Side-chain swaps in a nanobody against acylphosphatase

The target was an acylphosphatase from Saccharospirillaceae, possibly a single domain of the full protein, with this sequence: MLCMKAWVYGKVQGVGYRMYCRKRARELGVAGYAQNLPDGRVEVLMYGEEDALSAMIDSLHEGPRFSQVLGVDVERVSTGETPPQGFMTG

The site spanned a helix and the strands beside it. The binder was a nanobody (VHH), which started as: QVQLVESGGGLVQAGDSLTLSCAASGRTDTLLIMGWFRQHPGKEREFVASIKIYGGTTYYADSVKGRFTISRDDVKNMVYLQMNSLKPEDTAVYYCAALRSSIYPRDVGAYEYWGQGTQVTVSS

Modelled complex:
């Protein structure tokens, strides 16, 4: 199990991006969250198996139909004391 | 930042094998793809092989499929290029490169970090 955080830039708010992330995360067995940031980015926390995270990251670069993903920055992070359960949007 | 250092280049005869190594240091947790490019004398850099850091999917240029194998050692932050059945046309400077995106594995213009290069010379 790995924990990663991503910051997605582009036309990614107001286009169904967070719901897209939730749907893909649930299909892949990835826990975490997708959250709009005030600067227009989407922050995505991902916790899961390495193969699932690889597929999730690919999905982040694609995005839903009306999005325009200009970039995705990732880094590994610690899960803290309690790993996330399920995938939330905020 | 990320630093990449290649090693393992040299002079070999046609038909020989050679292994190139690339050591990555710095913020390597931000990388999603590492790969190898080569530059023949007087030509532009061309794609050779690349590997996804997570999941391990590999990509090869047609000219090297079946002869070259890319692999990675996650613990050591090393990427290797095993080159078998070398030909004189494989003579080039080989560059290690790295990318923070997962969707441009072959695109030289997308790669953000580059090593200094290592010379491979294959004599007939």
């Amino acid at each position: 199990m790995l924990c990663m955080k991503a910051w997605v830039y582009g036309k990614v708010q107001g286009v169904g991006y967070r719901m897209y992330c939730r749907k893909r995360a649930r299909e892949l067995g990835v826990a975490g969250y997708a959250q709009n940031l005030p600067d227009g980015r989407v922050e995505v926390l991902m916790y899961g198996e390495e193969d699932a995270l690889s597929a999730m990251i690919d999905s982040l670069h694609e995005g839903p139909r009306f999005s325009q993903v200009l970039g995705v920055d990732v880094e590994r992070v610690s899960t803290g004391e309690t790993p996330p359960q399920g995938f939330m949007t905020g | 930042q990320v630093q990449l250092v290649e090693s393992g280049g040299g002079l070999v005869q046609a038909g020989d094998s050679l292994t190139l190594s690339c050591a990555a240091s710095g913020r390597t947790d931000t990388l999603l793809i590492m790969g190898w490019f080569r530059q023949h004398p007087g030509k532009e850099r061309e794609f050779v092989a690349s590997i996804k850091i997570y999941g391990g999917t590999t990509y090869y240029a047609d000219s090297v499929k079946g002869r070259f194998t890319i692999s990675r050692d996650d613990v050591k932050n090393m990427v290797y290029l095993q080159m078998n059945s070398l030909k004189p046309e494989d003579t080039a400077v080989y560059y290690c490169a790295a990318l923070r995106s997962s969707i441009y594995p072959r695109d030289v213009g997308a790669y953000e970090y580059w090593g200094q290069g290592t010379q491979v010379t294959v004599s007939s």

Residues are numbered sequentially along each chain, not by an antibody scheme. The target's helix presented Glu50, Ser54, Ile57, Asp58 and His61, while its strands supplied Leu2, Met4 and the stretch from Val72 to Arg76. All structures and changes in binding described here were computed, and none was measured. Each step made one or more swaps in the parent, meaning the best design up to that point, and swaps were carried forward only where stated.

Step 1. The swaps p.Tyr54Val/p.Ser102Gly, in CDR2 and CDR3, scored far below the parent. Binder Tyr54 had rested against target Leu2, Met4, Glu50 and Arg76, while binder Ser102 had hydrogen-bonded to target Asp58 and His61. The variant could not be placed reliably. Valine has less reach than tyrosine and glycine lacks a hydroxyl, so either swap could have been responsible.

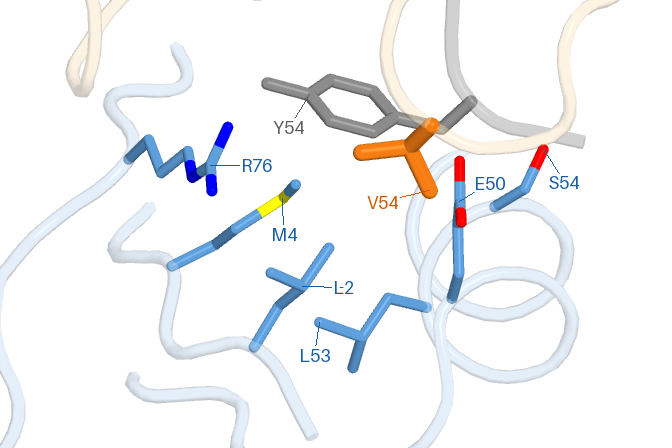
The swap p.Tyr54Val, with the old side chain in gray, the new one in orange, and target residues including Leu2, Met4, Glu50 and Arg76 in blue. These views use one predicted model apiece and draw its polar contacts as dashes; the discussion ignores those that don't recur across predictions.

Step 2. With p.Tyr54Ser/p.Ser102Arg, computed binding went down sharply. No dependable complex emerged, leaving the new contacts unknown. Serine probably could not cover the target surface that binder Tyr54 had occupied, but this pair alone could not separate the effects of the two swaps.

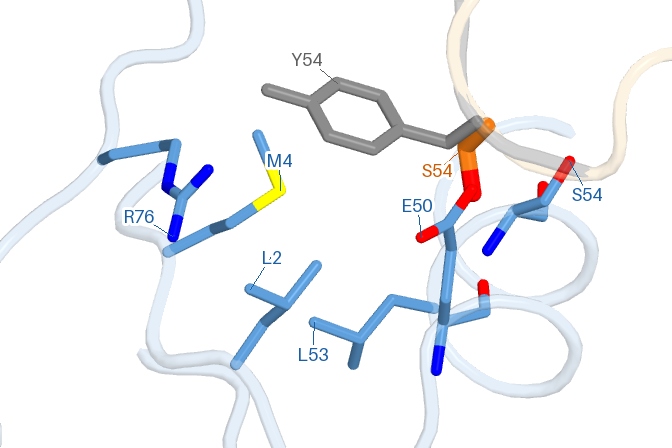
The swap p.Tyr54Ser, overlaid on the parent's pose near target Leu2, Met4, Glu50 and Arg76.

Step 3. The single CDR2 swap p.Gly55Ala ranked far lower than the parent. The backbone of binder Gly55 had hydrogen-bonded to target Glu50, and one added methyl group left the binding mode uncertain. The loop may have needed either glycine's small size or the backbone angles that it adopts more easily than other residues.

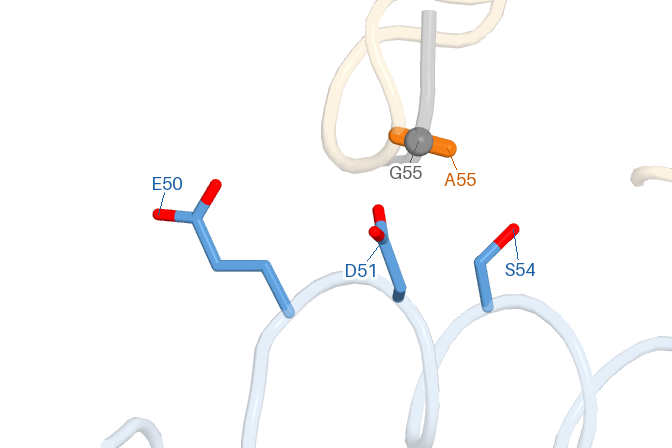
The swap p.Gly55Ala beside target Glu50, Asp51 and Ser54.

Step 4. The predicted effect of p.Ser101Thr/p.Ile103Thr, both in CDR3, was strongly negative. Both binder residues had met target His61, Ser101 through a hydrogen bond and Ile103 through packing. The variant had no trustworthy placement. Extra branching at 101 or reduced nonpolar surface at 103 might have disturbed the fit around the histidine.

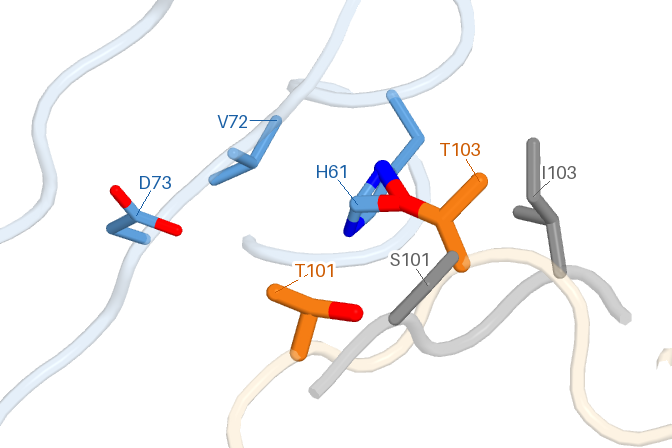
The swaps p.Ser101Thr/p.Ile103Thr with target His61, Val72 and Asp73.

Step 5. The CDR3 swap p.Tyr104Asn scored about level with the parent and was not kept. Neither side chain made a consistent contact with the target, which plausibly explained why a large ring could give way to a small amide with so little consequence.

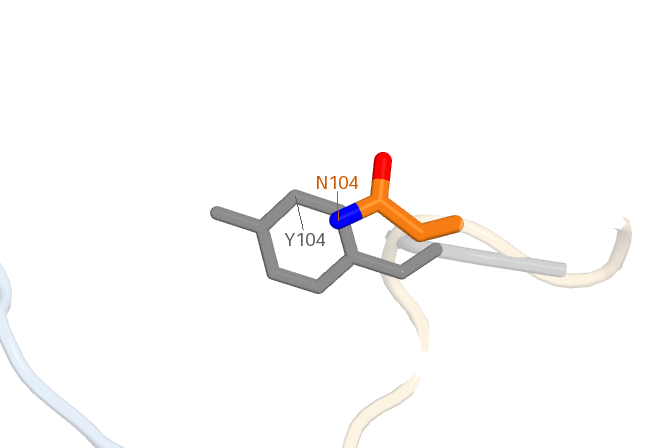
The swap p.Tyr104Asn, with no target residue near enough to draw.

Step 6. Combining p.Leu32Asp/p.Gly55Met, in CDR1 and CDR2, sent computed binding far down. Binder Leu32 had nestled against target Ile57 and Val74, a nonpolar patch where a carboxylate would be costly to bury. Methionine added bulk at binder position 55, where even alanine had fared badly. Either could explain why no convincing complex was found.

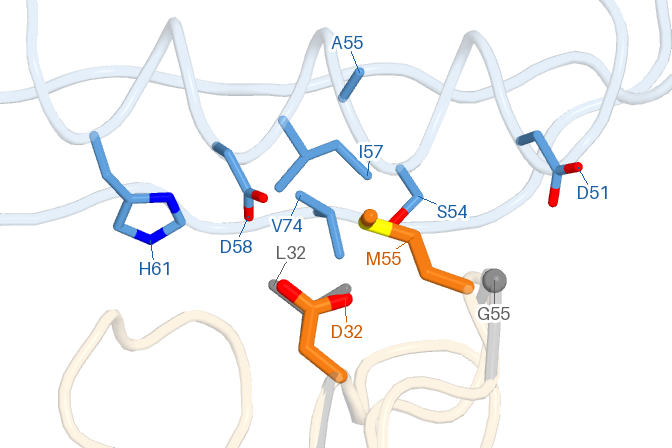
The swaps p.Leu32Asp/p.Gly55Met, overlaid on the parent's pose near target Asp51, Ser54, Ile57 and Val74.

Step 7. On its own, p.Leu32His scored far below the parent. Leucine's packing against target Ile57 and Val74 gave way to an unresolved binding mode. This swap isolated binder position 32 and suggested that a flat, polar ring was a poor substitute for an aliphatic side chain on that patch.

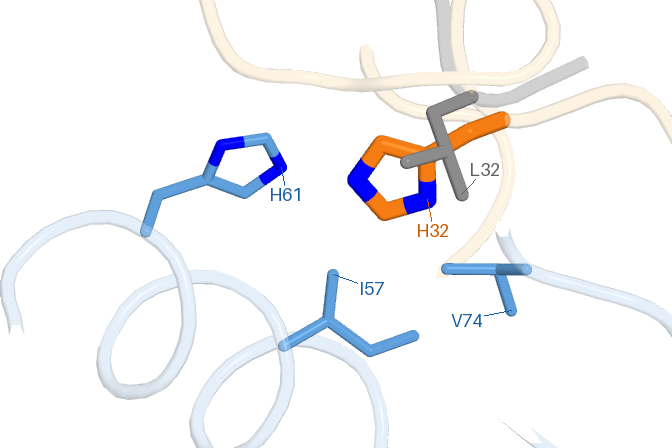
The swap p.Leu32His among target Ile57, His61 and Val74.

Step 8. The pair p.Ile53Ser/p.Ile103Met, in CDR2 and CDR3, ranked much lower. Binder Ile53 had only grazed target Glu50, whereas binder Ile103 had leaned on target His61. With no reliable structure for the variant, the cause stayed open: methionine may have fitted the histidine poorly, or Ile53 may have supported its own loop.

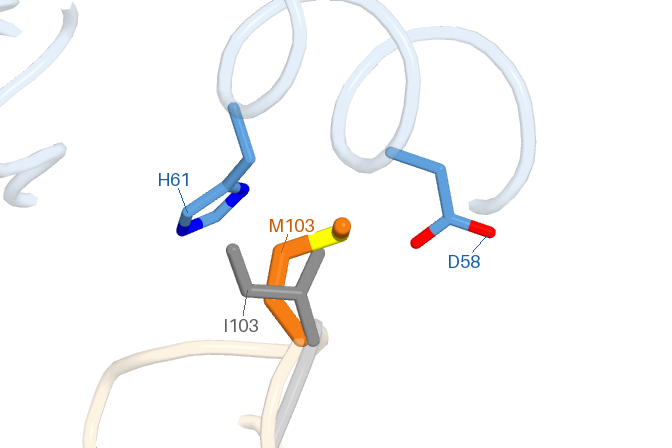
The swap p.Ile103Met, overlaid on the parent's pose beside target Asp58 and His61.

Step 9. For the adjacent CDR2 swaps p.Tyr54His/p.Gly55Glu, the predicted effect was large and negative. The parent's backbone here had hydrogen-bonded to target Ser54 and Glu50, but the variant could not be positioned with confidence. Histidine offered a smaller, more polar ring for packing, and glutamate would probably have brought both bulk and negative charge close to target Glu50 and Asp51.

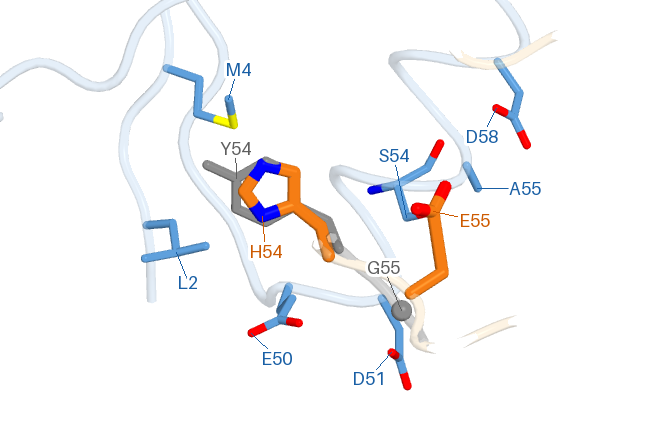
The swaps p.Tyr54His/p.Gly55Glu, overlaid on the parent's pose near target Leu2, Met4, Glu50 and Asp51.

Step 10. Computed binding went down steeply with p.Leu32Tyr/p.Lys52Thr, in CDR1 and CDR2. Binder Lys52 had formed a salt bridge with target Asp58, which a short, neutral threonine could not reproduce. Tyrosine may also have been too large for leucine's place against target Ile57 and Val74. The modelled complex was too uncertain to distinguish these explanations.

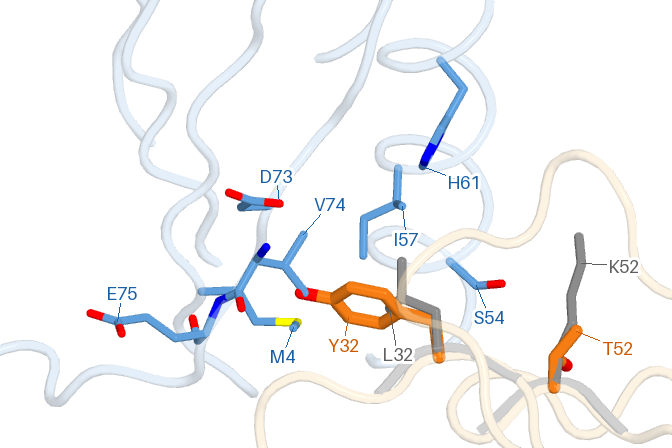
The swaps p.Leu32Tyr/p.Lys52Thr, overlaid on the parent's pose near target Ser54, Ile57, His61 and Val74.

Step 11. Made alone, the CDR3 swap p.Ser102Arg scored far above the parent and was carried forward. Serine had hydrogen-bonded to target Asp58 and His61. Arginine formed a salt bridge with target Asp58, lay against Ile57 and His61, and hydrogen-bonded to the side chain and backbone of target Ser54, while its own backbone bonded to His61. Its long stem and charged tip apparently suited this partly nonpolar, partly acidic helix.

Elsewhere, binder Asp29 gained packing against target Glu75. There were apparent costs too: binder Arg100 lost its salt bridge to target Asp73, binder Ser101 lost its hydrogen bond to target His61, and binder Asp74 came near the similarly charged target Glu50. In hindsight, p.Tyr54Ser was the likely source of the drop in step 2.

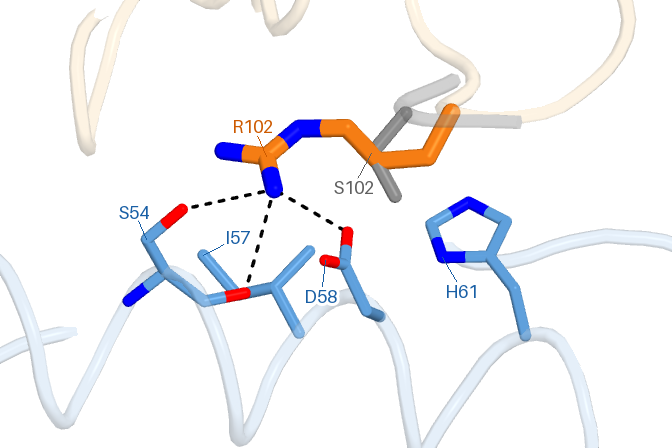
The swap p.Ser102Arg with target Ser54, Ile57, Asp58 and His61.

Step 12. Against the new parent, p.Tyr54Lys/p.Arg102Pro ranked far lower. Proline could supply neither arginine's reach along the target helix nor its charge, and lysine put a charge where binder Tyr54 had covered target Leu2 and Met4. No credible placement was obtained, and both swaps may have contributed.

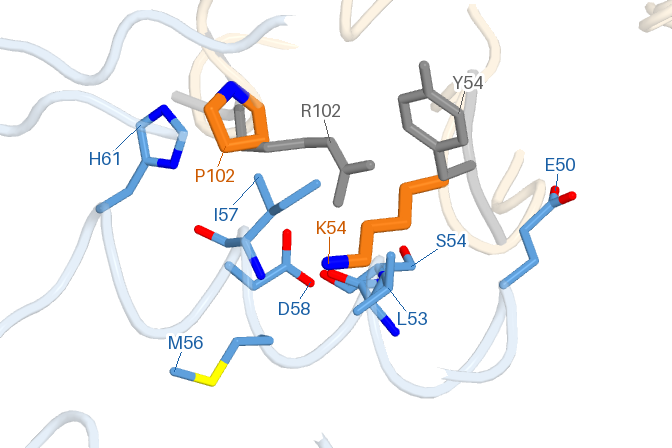
The swaps p.Tyr54Lys/p.Arg102Pro, overlaid on the parent's pose near target Glu50, Ser54, Asp58 and His61.

Step 13. The predicted effect of p.Tyr104Arg/p.Pro105Val, in CDR3, was positive, and both swaps joined the parent. Neither position touched the target consistently before or after, so direct contacts did not explain the gain. A change in loop shape or added positive charge near an acidic site was conceivable, but neither swap could be credited separately.

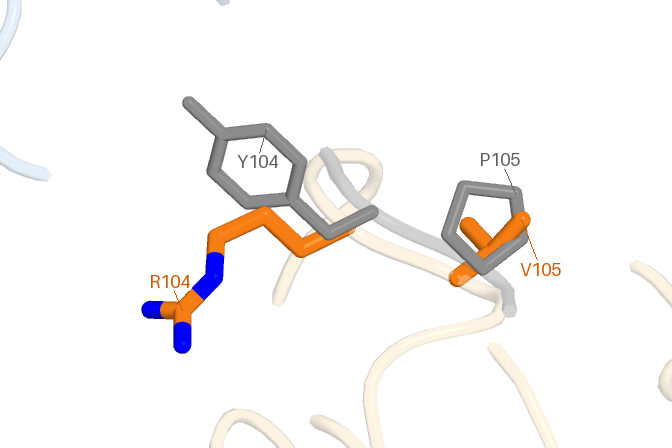
The swaps p.Tyr104Arg/p.Pro105Val, with no target residue within drawing range.

Step 14. With p.Ser101Gly in CDR3, computed binding went down. Serine and glycine alike only brushed target His61, and binder Arg100 even regained its salt bridge to target Asp73. The contacts therefore did not account for the decline, although glycine may have made the loop too flexible.

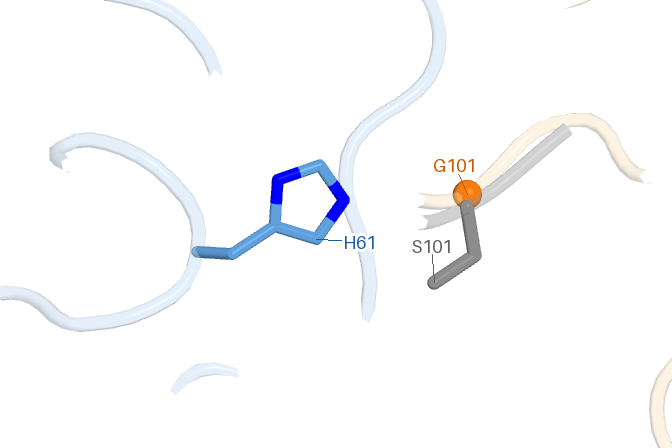
The swap p.Ser101Gly next to target His61.

Step 15. The variant p.Asp29Leu/p.Ser101Pro, altered in CDR1 and CDR3, scored far below the parent. Binder Asp29 had sat near the like charge of target Glu75, yet it had also packed against Glu75 and Arg76 and hydrogen-bonded to the Arg76 backbone. The variant's position was poorly defined. Leucine may have sacrificed that bond in removing the repulsion, or proline may have distorted the loop beside binder Arg102.

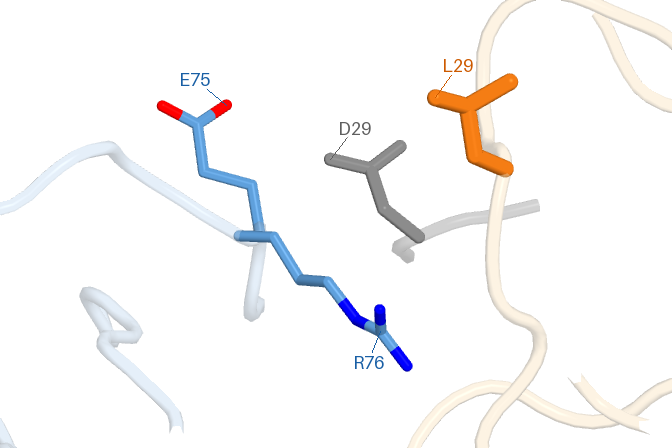
The swap p.Asp29Leu, overlaid on the parent's pose beside target Glu75 and Arg76.

Step 16. The swaps p.Tyr54Phe/p.Arg102Lys ranked far lower than the parent. In this parent, binder Tyr54 also hydrogen-bonded to target Arg76, which phenylalanine's side chain could not do. Lysine retained the charge of binder Arg102 but lacked its broad, hydrogen-bonding guanidinium group. No reliable complex was predicted, suggesting that ring and charge alone were insufficient, though the loss could not be assigned to either swap.

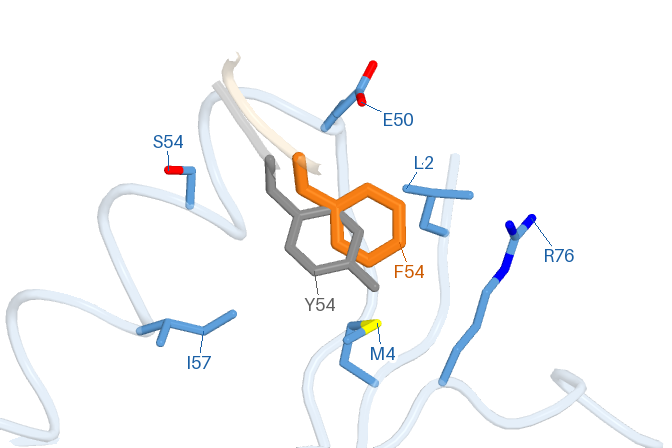
The swap p.Tyr54Phe among target Leu2, Met4, Glu50, Ser54 and Arg76.

The best design overall came from step 13 and carried p.Ser102Arg/p.Tyr104Arg/p.Pro105Val. It ranked far higher than the starting nanobody, and its interface was predicted with confidence. Its sequence was: QVQLVESGGGLVQAGDSLTLSCAASGRTDTLLIMGWFRQHPGKEREFVASIKIYGGTTYYADSVKGRFTISRDDVKNMVYLQMNSLKPEDTAVYYCAALRSRIRVRDVGAYEYWGQGTQVTVSS

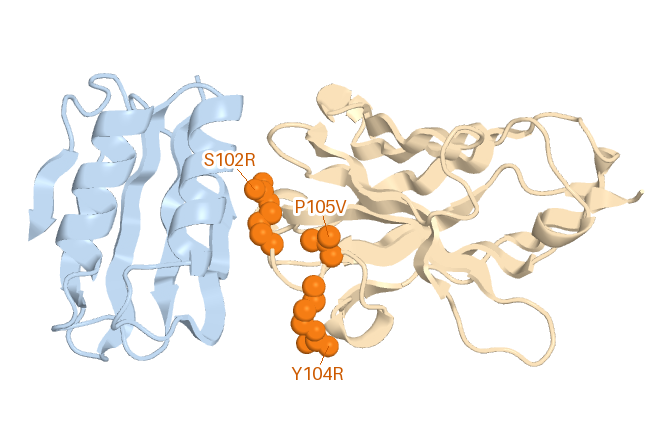
The whole final complex, with the target in pale blue, the binder in pale orange, and side chains that differ from the start as orange spheres.

For this target, the predictions favored arginine at binder position 102 most clearly, where it spanned target Ser54, Ile57, Asp58 and His61. They also favored an aliphatic leucine at binder 32 against target Ile57 and Val74, and glycine at binder 55 beside target Glu50. Tyrosine at binder 54, covering target Leu2, Met4 and Arg76, appeared important as well, although it was only ever changed alongside another residue. Serine was preferred to glycine at binder 101, and the Arg104 and Val105 pair helped without steady target contact.

Other binder residues supported the modelled interface without being tested singly. Arg27, Lys52 and framework Arg72 formed salt bridges with target Glu75, Asp58 and Glu50, respectively, while binder Asp29 held the backbone of target Arg76 and binder Ile103 rested on target His61. Overall, the predictions favored positive side chains facing the target's acidic residues, around a closely fitted nonpolar center. They argued against adding a side chain at binder 55, placing polar or charged groups at 32, and assuming that similar residues could stand in for the Tyr54 and Arg102 pair.